Student: The target is a sulfurtransferase from Bacillaceae: MNFFCGLAVIILFISIYRRYFPVMGVPRAQHNQANNSAVIVDVRDYTMSSNSPVEGSVDLPVAYLTRQFRDISEKQVHLIVSDKLERNLGVRILQHNGFTVVGYTCMK

The starting nanobody, numbered sequentially along its chain, is: QVQLQESGGGLEQPGGSLRLSCATSGVTGRIFEMGWYRQAPGKQRELVATFVGGVNIEYADFVEGRFTISRDNAKNTVYLQMNGLRPEDTAVYYCHALIIRGGRYLVNEYWGQGTQVTVSS

Backbone model:
Amino acid sequence: MNFFCGLAVIILFISIYRRYFPVMGVPRAQHNQANNSAVIVDVRDYTMSSNSPVEGSVDLPVAYLTRQFRDISEKQVHLIVSDKLERNLGVRILQHNGFTVVGYTCMK
Amino acid sequence: QVQLQESGGGLEQPGGSLRLSCATSGVTGRIFEMGWYRQAPGKQRELVATFVGGVNIEYADFVEGRFTISRDNAKNTVYLQMNGLRPEDTAVYYCHALIIRGGRYLVNEYWGQGTQVTVSS
Repeated sequence: MNFFCGLAVIILFISIYRRYFPVMGVPRAQHNQANNSAVIVDVRDYTMSSNSPVEGSVDLPVAYLTRQFRDISEKQVHLIVSDKLERNLGVRILQHNGFTVVGYTCMK
Repeated sequence: QVQLQESGGGLEQPGGSLRLSCATSGVTGRIFEMGWYRQAPGKQRELVATFVGGVNIEYADFVEGRFTISRDNAKNTVYLQMNGLRPEDTAVYYCHALIIRGGRYLVNEYWGQGTQVTVSS
């Protein structure tokens, strides 16, 4: 009984940590390579992406990203995010699924 | 081929001013970001100021209102007006652009060669 309670607390802590602490090594821009190509993925919710559209982006809100990352045609991704939480979640989901996040842009 | 050419760097005293210019050529797509990064010796390259998504501007926190980014679309040139210079602003300043080609296609990243800004202590 105490073992399962302790395990549940540890799992909750790990989940909170993975959600709020940034994934290290994702720069604002890729500074070591010239002329790199990446696909732009906008992980903001549809309300924000409709109000401030990024032409040429794949619109994939973070809420749907785990189910629909296959719509991303390239493995190198530049993220459009609205805040640090969206960035951290988007980076974690994409890295788990074999993508490289080469940079991000914060809009609103 | 896309080229970014910086100019306007130099030596200045604390509290002084410099204006950096970045001219673009060879652009065949749409510019999504264009602005300035800097790199001091032994440090990682960091954002200074950039245009994002047309009219939006992002400044790094350390700018503290001292620098102003502007542009002249007729000349395809972006400027960085640097006022209130401090010794910690000493770095190589790089022009940076993200250019989108076609609809849901690739964004390409381009860097200039850099211009040295030195603020004496």

Tutor: All structures and binding effects here are computational predictions, not experimental measurements.

Student: The first round is N56R/Y105F. The binder's Asn56, in CDR2, grazes target Met107, and its Tyr105, in CDR3, grazes target Gly56. Does the pair weaken or strengthen the grip?

Tutor: It is predicted to weaken it, so the starting design remains the current lead. No reliable binding pose emerges, and neither substitution can be singled out.

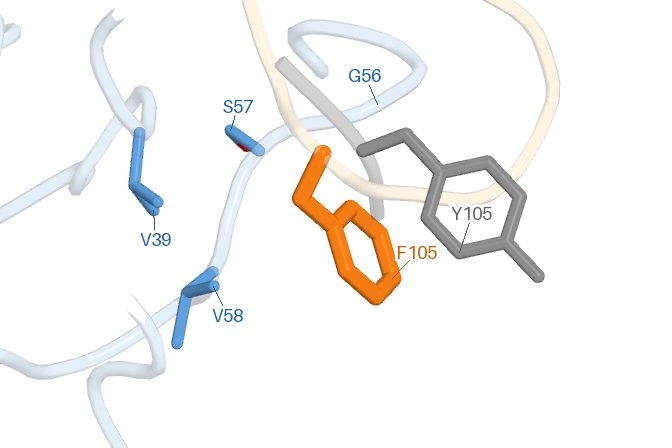
Y105F near target Val39, Gly56, Ser57 and Val58, with the old side chain gray, the new one orange and target residues blue. In every panel, a dashed line is a polar contact in that particular model; the text counts only contacts that most of the models share.

Student: Next is Y105K/V107L. Besides Tyr105, this replaces CDR3's Val107, which packs against target Ala38 and Ile40 and shares a backbone hydrogen bond with Ala38. Harmful or helpful?

Tutor: Helpful, as modelled, and both carry forward. Lys105 rests against target Gly56, while Leu107 keeps the backbone bond and packs on Ile40 and His78. Binder Glu109 loses a backbone bond to target Asn35. Leucine's longer reach may help, but the credit belongs to the pair.

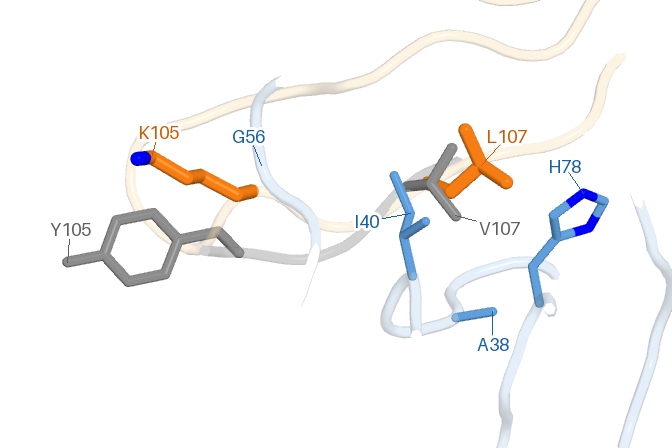
Y105K/V107L with target Ala38, Ile40, Gly56 and His78.

Student: In which direction does L107R shift affinity, replacing that leucine against target Ile40 and His78?

Tutor: Sharply downward in the prediction, so Leu107 stays. The complex has no trustworthy pose. This largely nonpolar patch probably cannot compensate for burying a charge.

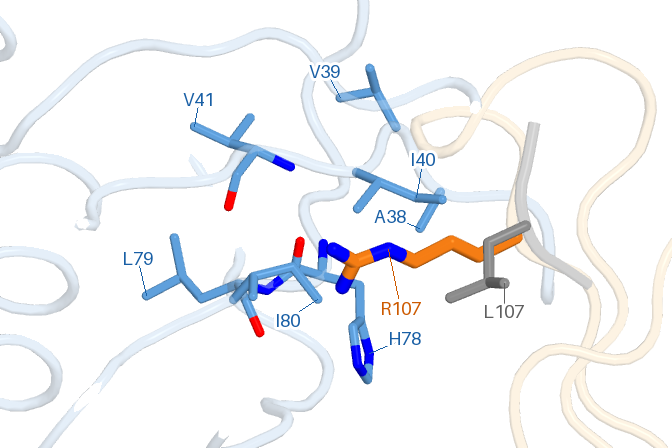
L107R laid onto the earlier design's pose, near target Ala38, Ile40, His78 and Ile80.

Student: CDR3's Glu109 lies against target Gln30 and hydrogen-bonds to its backbone. Does E109Q loosen or tighten the grip?

Tutor: It is expected to tighten it, giving a new current lead. Gln109 keeps that hydrogen bond and makes a backbone bond with target Asn36. Glutamate had no salt bridge here, so a neutral amide may do the same job while being easier to draw out of water.

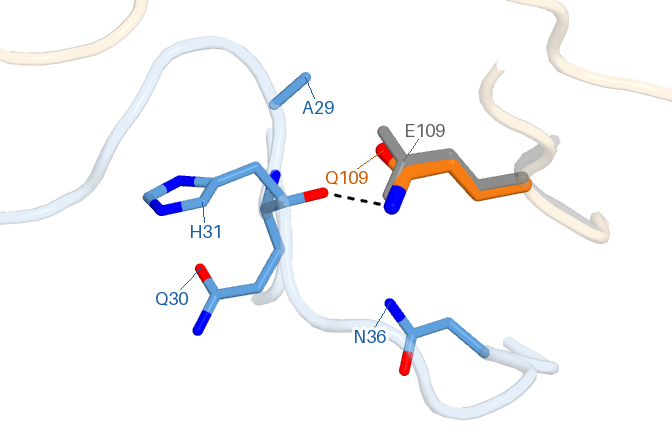
E109Q with target Ala29, Gln30, His31 and Asn36.

Student: Phe32, in CDR1, nestles among target Val54, Ile80, Thr105 and Met107. Is F32W harmful or helpful?

Tutor: Very harmful, by prediction, and Phe32 stays. Tryptophan retains Val54 and Met107 but loses Ile80 and Thr105, and binder Arg30 loses its hydrogen bond to the backbone of target Glu55. The larger ring probably cannot seat itself in this pocket.

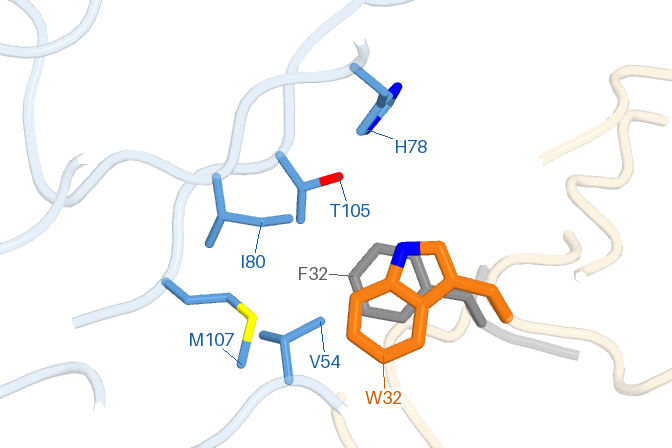
F32W with target Val54, Ile80, Thr105 and Met107.

Student: Which way does Q109W move affinity? Binder Gln109 currently bonds to the backbones of target Gln30 and Asn36.

Tutor: Computed affinity drops, so glutamine stays. Trp109 packs on target Ala29 and Gln30 without either bond, and the pose shifts. Binder Leu107 trades its backbone bond to Ala38 for one to Asn36, while binder His96 and Leu106 lose target Ala29 and Val39, respectively. The bulk seems to push CDR3 out of register.

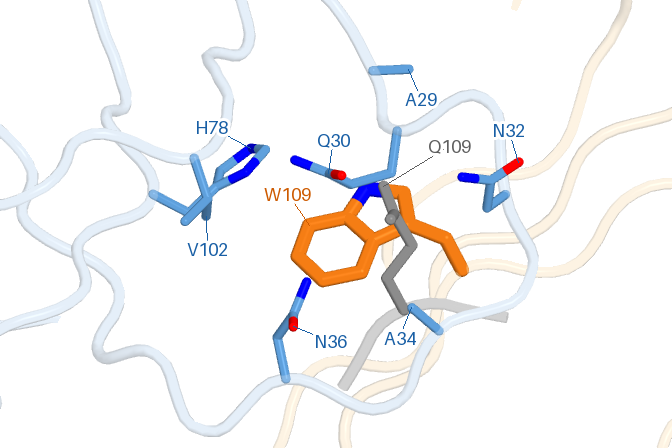
Q109W with target Ala29, Gln30 and Asn36.

Student: Gly53, in CDR2, has no lasting contact with the target. Does G53N weaken or strengthen the hold?

Tutor: It strengthens the modelled hold and joins the current lead. Asn53 hydrogen-bonds to the backbone of target Pro53 and leans on target Met107. A small polar side chain apparently makes use of space that glycine left empty.

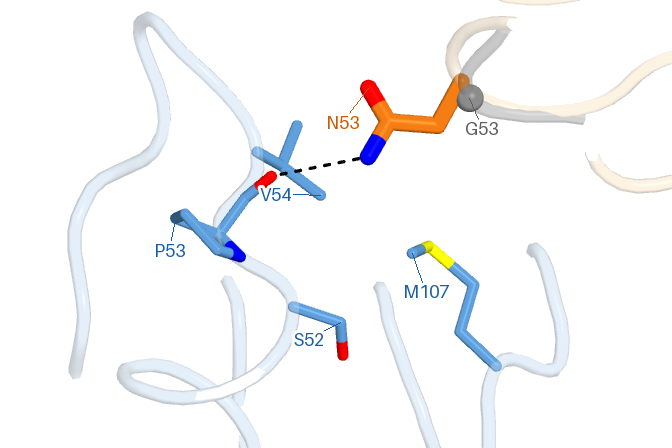
G53N with target Ser52, Pro53, Val54 and Met107.

Student: Now L98K/L107V, both in CDR3. Leu98 just brushes target His78, and Leu107 holds Ala38 by the backbone and packs on Ile40 and His78. Does this hurt or help the complex?

Tutor: It is predicted to hurt badly, and both leucines stay. No dependable pose is found. Valine was compatible with the starting pose, which casts suspicion on the lysine, though this round doesn't separate them.

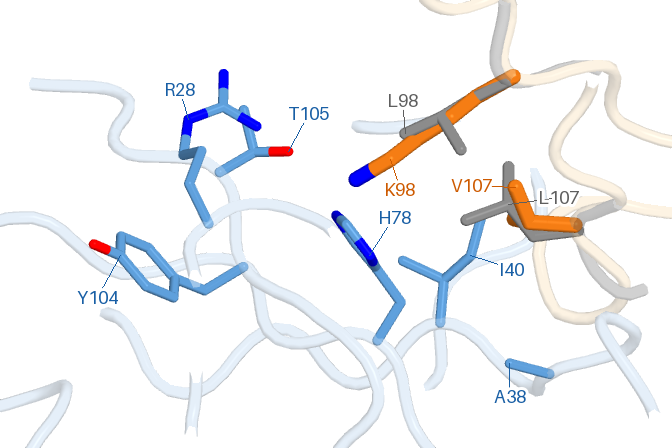
L98K/L107V laid onto the earlier design's pose, near target Arg28, Ala38, Ile40 and His78.

Student: In the current lead, binder Asn56 makes no consistent target contact. Where does N56Q take affinity?

Tutor: In neither direction: predicted affinity is essentially unchanged, and Asn56 stays. Glutamine reaches the backbone of target Cys106, but that hydrogen bond may merely replace one to water.

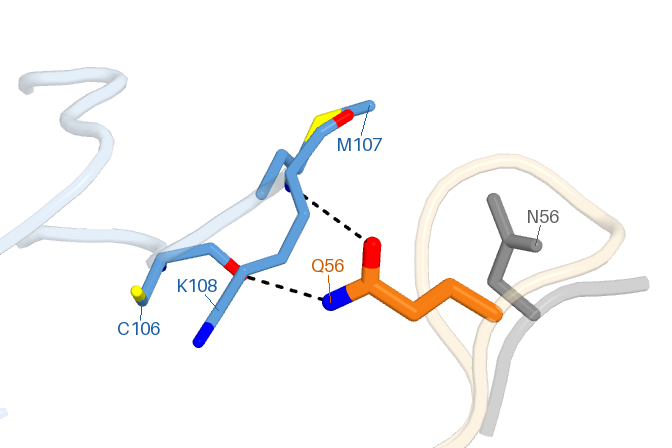
N56Q with target Cys106, Met107 and Lys108.

Student: Binder Lys105 rests on target Gly56. Is the grip weaker or stronger with K105V?

Tutor: Weaker in the model, so lysine stays. Valine only skims target Ala38 and Val39, and binder Phe32 loses contact with target Met107. A short, branched side chain probably cannot reach across to Gly56, and it gives up a positive charge near target Glu55.

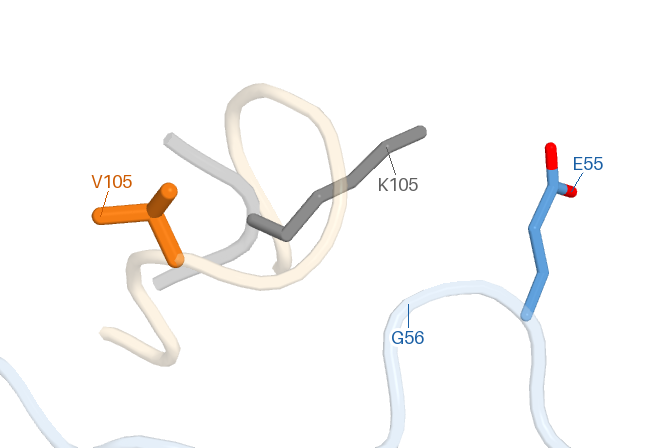
K105V with target Glu55 and Gly56.

Student: Consider E33D/L106W. CDR1's Glu33 forms a salt bridge with target Arg28 and a hydrogen bond with target Thr105, while CDR3's Leu106 packs against target Val39. Harmful or helpful?

Tutor: Strongly harmful, the prediction says, and neither is kept. With no credible pose, there are no new contacts to read. Shortening the acid, enlarging the leucine, or both could be responsible.

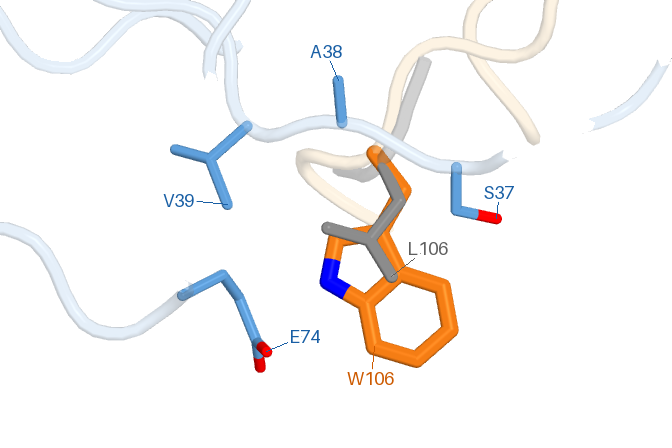
L106W with target Ser37, Ala38, Val39 and Glu74.

Student: In CDR3, Ile100 sits against target Ile40, and Asn108 hydrogen-bonds to target Ser37. Which way does I100K/N108T shift affinity?

Tutor: Predicted affinity falls steeply, and the current lead stands. Thr108 preserves the Ser37 bond, but Lys100 hardly reaches Ile40 or Glu55, and binder Phe32 loses target Met107. Lost hydrophobic packing is a plausible cause, although the two substitutions aren't separated.

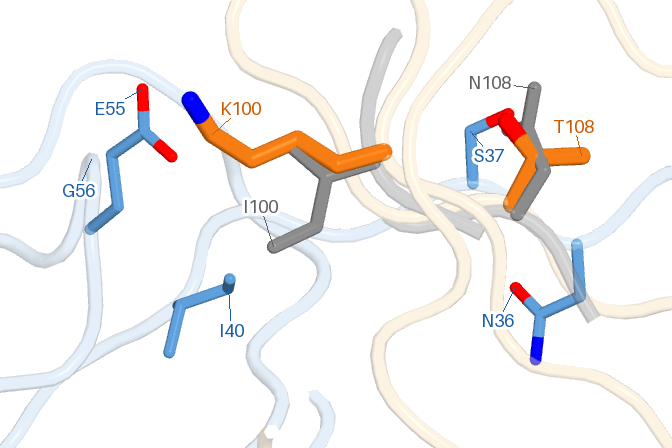
I100K/N108T with target Ser37, Ile40 and Glu55.

Student: Does L98R alone weaken or strengthen the grip, given binder Leu98's glancing contact with target His78?

Tutor: It greatly weakens the predicted grip, so Leu98 stays. As in the round with lysine here, no convincing pose emerges. A long, positive side chain may be poorly accommodated near target Arg28 and His78, so a light contact need not mean a position is free to change.

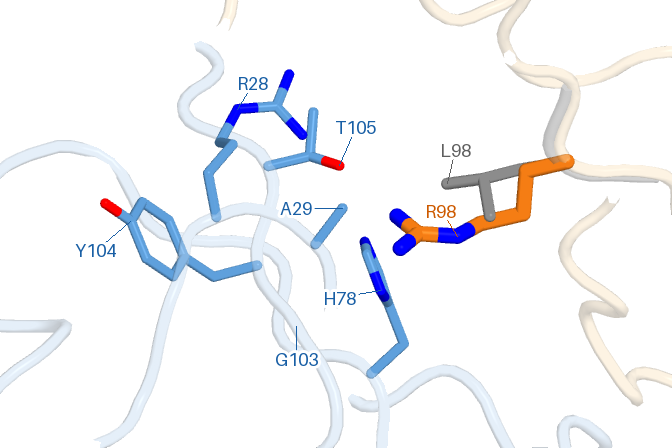
L98R laid onto the earlier design's pose, near target Arg28, Ala29, His78 and Thr105.

Student: Binder Glu33 and CDR2's Glu58 both form salt bridges with target Arg28, and Glu33 also bonds to target Thr105. Is E33S/E58W harmful or helpful?

Tutor: Very harmful, as computed, and both glutamates stay. Neither new residue holds a stable target contact. Binder Tyr37 also loses its packing on Arg28, and Phe32 loses target Met107. Removing both of the arginine's acidic partners probably unsettles this side of the interface.

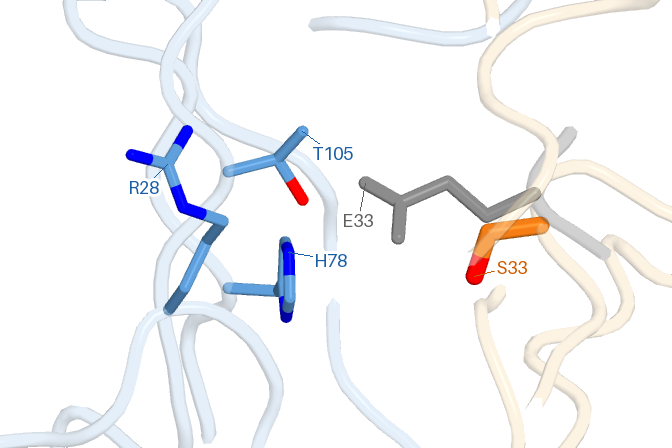
E33S with target Arg28, His78 and Thr105.

Student: CDR3's Gly103 makes no persistent target contact. In which direction does G103S move affinity?

Tutor: Upward, by prediction, and it enters the current lead. Serine has no steady contact either, but binder Ile100 and Lys105 now pack on target Glu55, and Leu106 on target Ala38. The effect looks indirect: serine is less flexible than glycine and may favor a loop shape that fits.

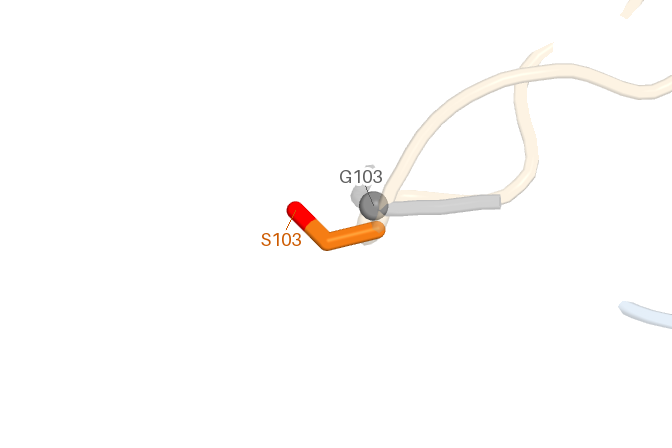
G103S, with no target residue close enough to be drawn.

Student: E58N replaces just one of the binder's salt-bridge partners for target Arg28. Does that loosen or tighten the hold?

Tutor: It loosens the modelled hold, so Glu58 stays. Asn58 hydrogen-bonds to the backbone of target Cys106, and binder Leu47 gains packing on Arg28. These apparently don't make up for the lost charge pair.

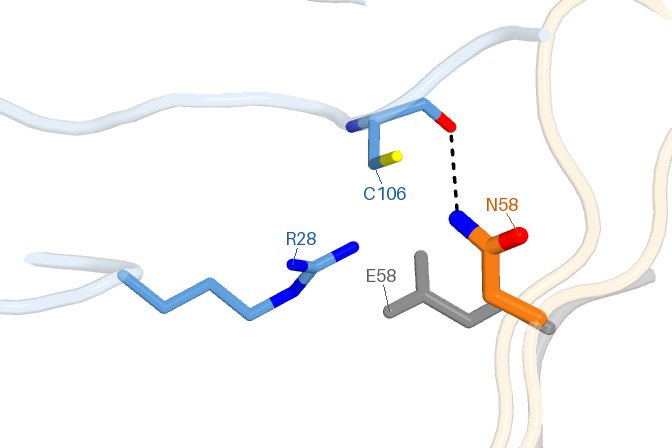
E58N with target Arg28 and Cys106.

Student: And E33D alone, where the binder's glutamate links target Arg28 and Thr105? Harmful or helpful?

Tutor: Severely harmful in the prediction, so Glu33 stays. Aspartate keeps the salt bridge but loses the Thr105 hydrogen bond. Binder Tyr37 switches from packing on Arg28 to hydrogen-bonding with it, and Leu47 packs against that arginine. Charge alone seems insufficient, with glutamate's extra carbon needed to reach both partners.

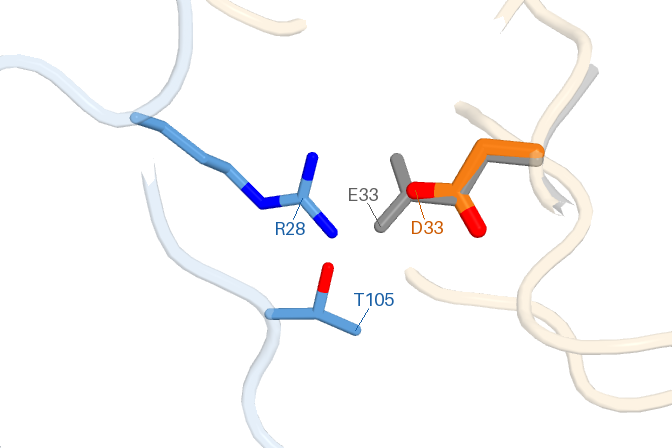
E33D with target Arg28 and Thr105.

Student: Which design comes out best overall?

Tutor: The one carrying G53N/G103S/Y105K/V107L/E109Q. It is predicted to bind far better than the start, and its interface is modelled with confidence. Its sequence is: QVQLQESGGGLEQPGGSLRLSCATSGVTGRIFEMGWYRQAPGKQRELVATFVNGVNIEYADFVEGRFTISRDNAKNTVYLQMNGLRPEDTAVYYCHALIIRGSRKLLNQYWGQGTQVTVSS

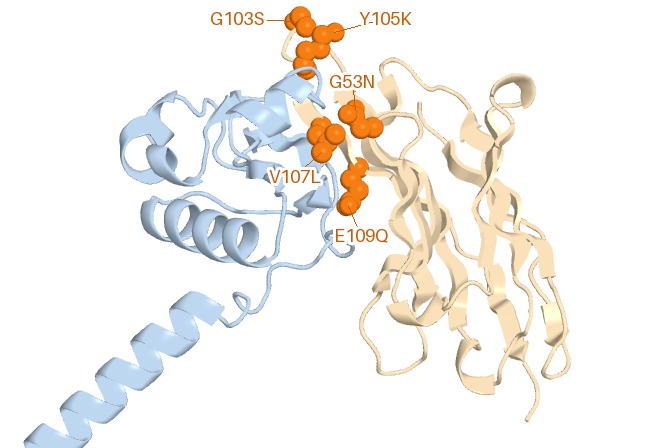
The whole final complex, with the target pale blue, the binder pale orange and side chains that differ from the start as orange spheres.

Student: What does this target want from a binder?

Tutor: The predictions favor two glutamates, at binder positions 33 and 58, around target Arg28, with Glu33 also reaching target Thr105. They favor phenylalanine at 32 in the pocket of target Val54, Ile80, Thr105 and Met107, and a small amide at 53 to bond with the backbone of target Pro53.

In CDR3, they favor nonpolar Leu98, Ile100 and Leu107 toward target Ile40 and His78, with Leu107's backbone paired to target Ala38. Polar Asn108 and Gln109 bond to target Ser37 and the Gln30 backbone, and Ser103 seems to support the loop. In the final model, binder Arg104 and Lys105 form salt bridges with target Glu74 and Glu55, respectively, while framework Tyr37, Arg45 and Trp111 cover the target's stretch from Arg28 to His31.

The predictions disfavor positive charge at binder positions 98 and 107, and possibly 100, as well as tryptophan at 32 or 109 and valine at 105. They also argue against shortening Glu33 or neutralizing Glu58, even when new contacts appear in exchange.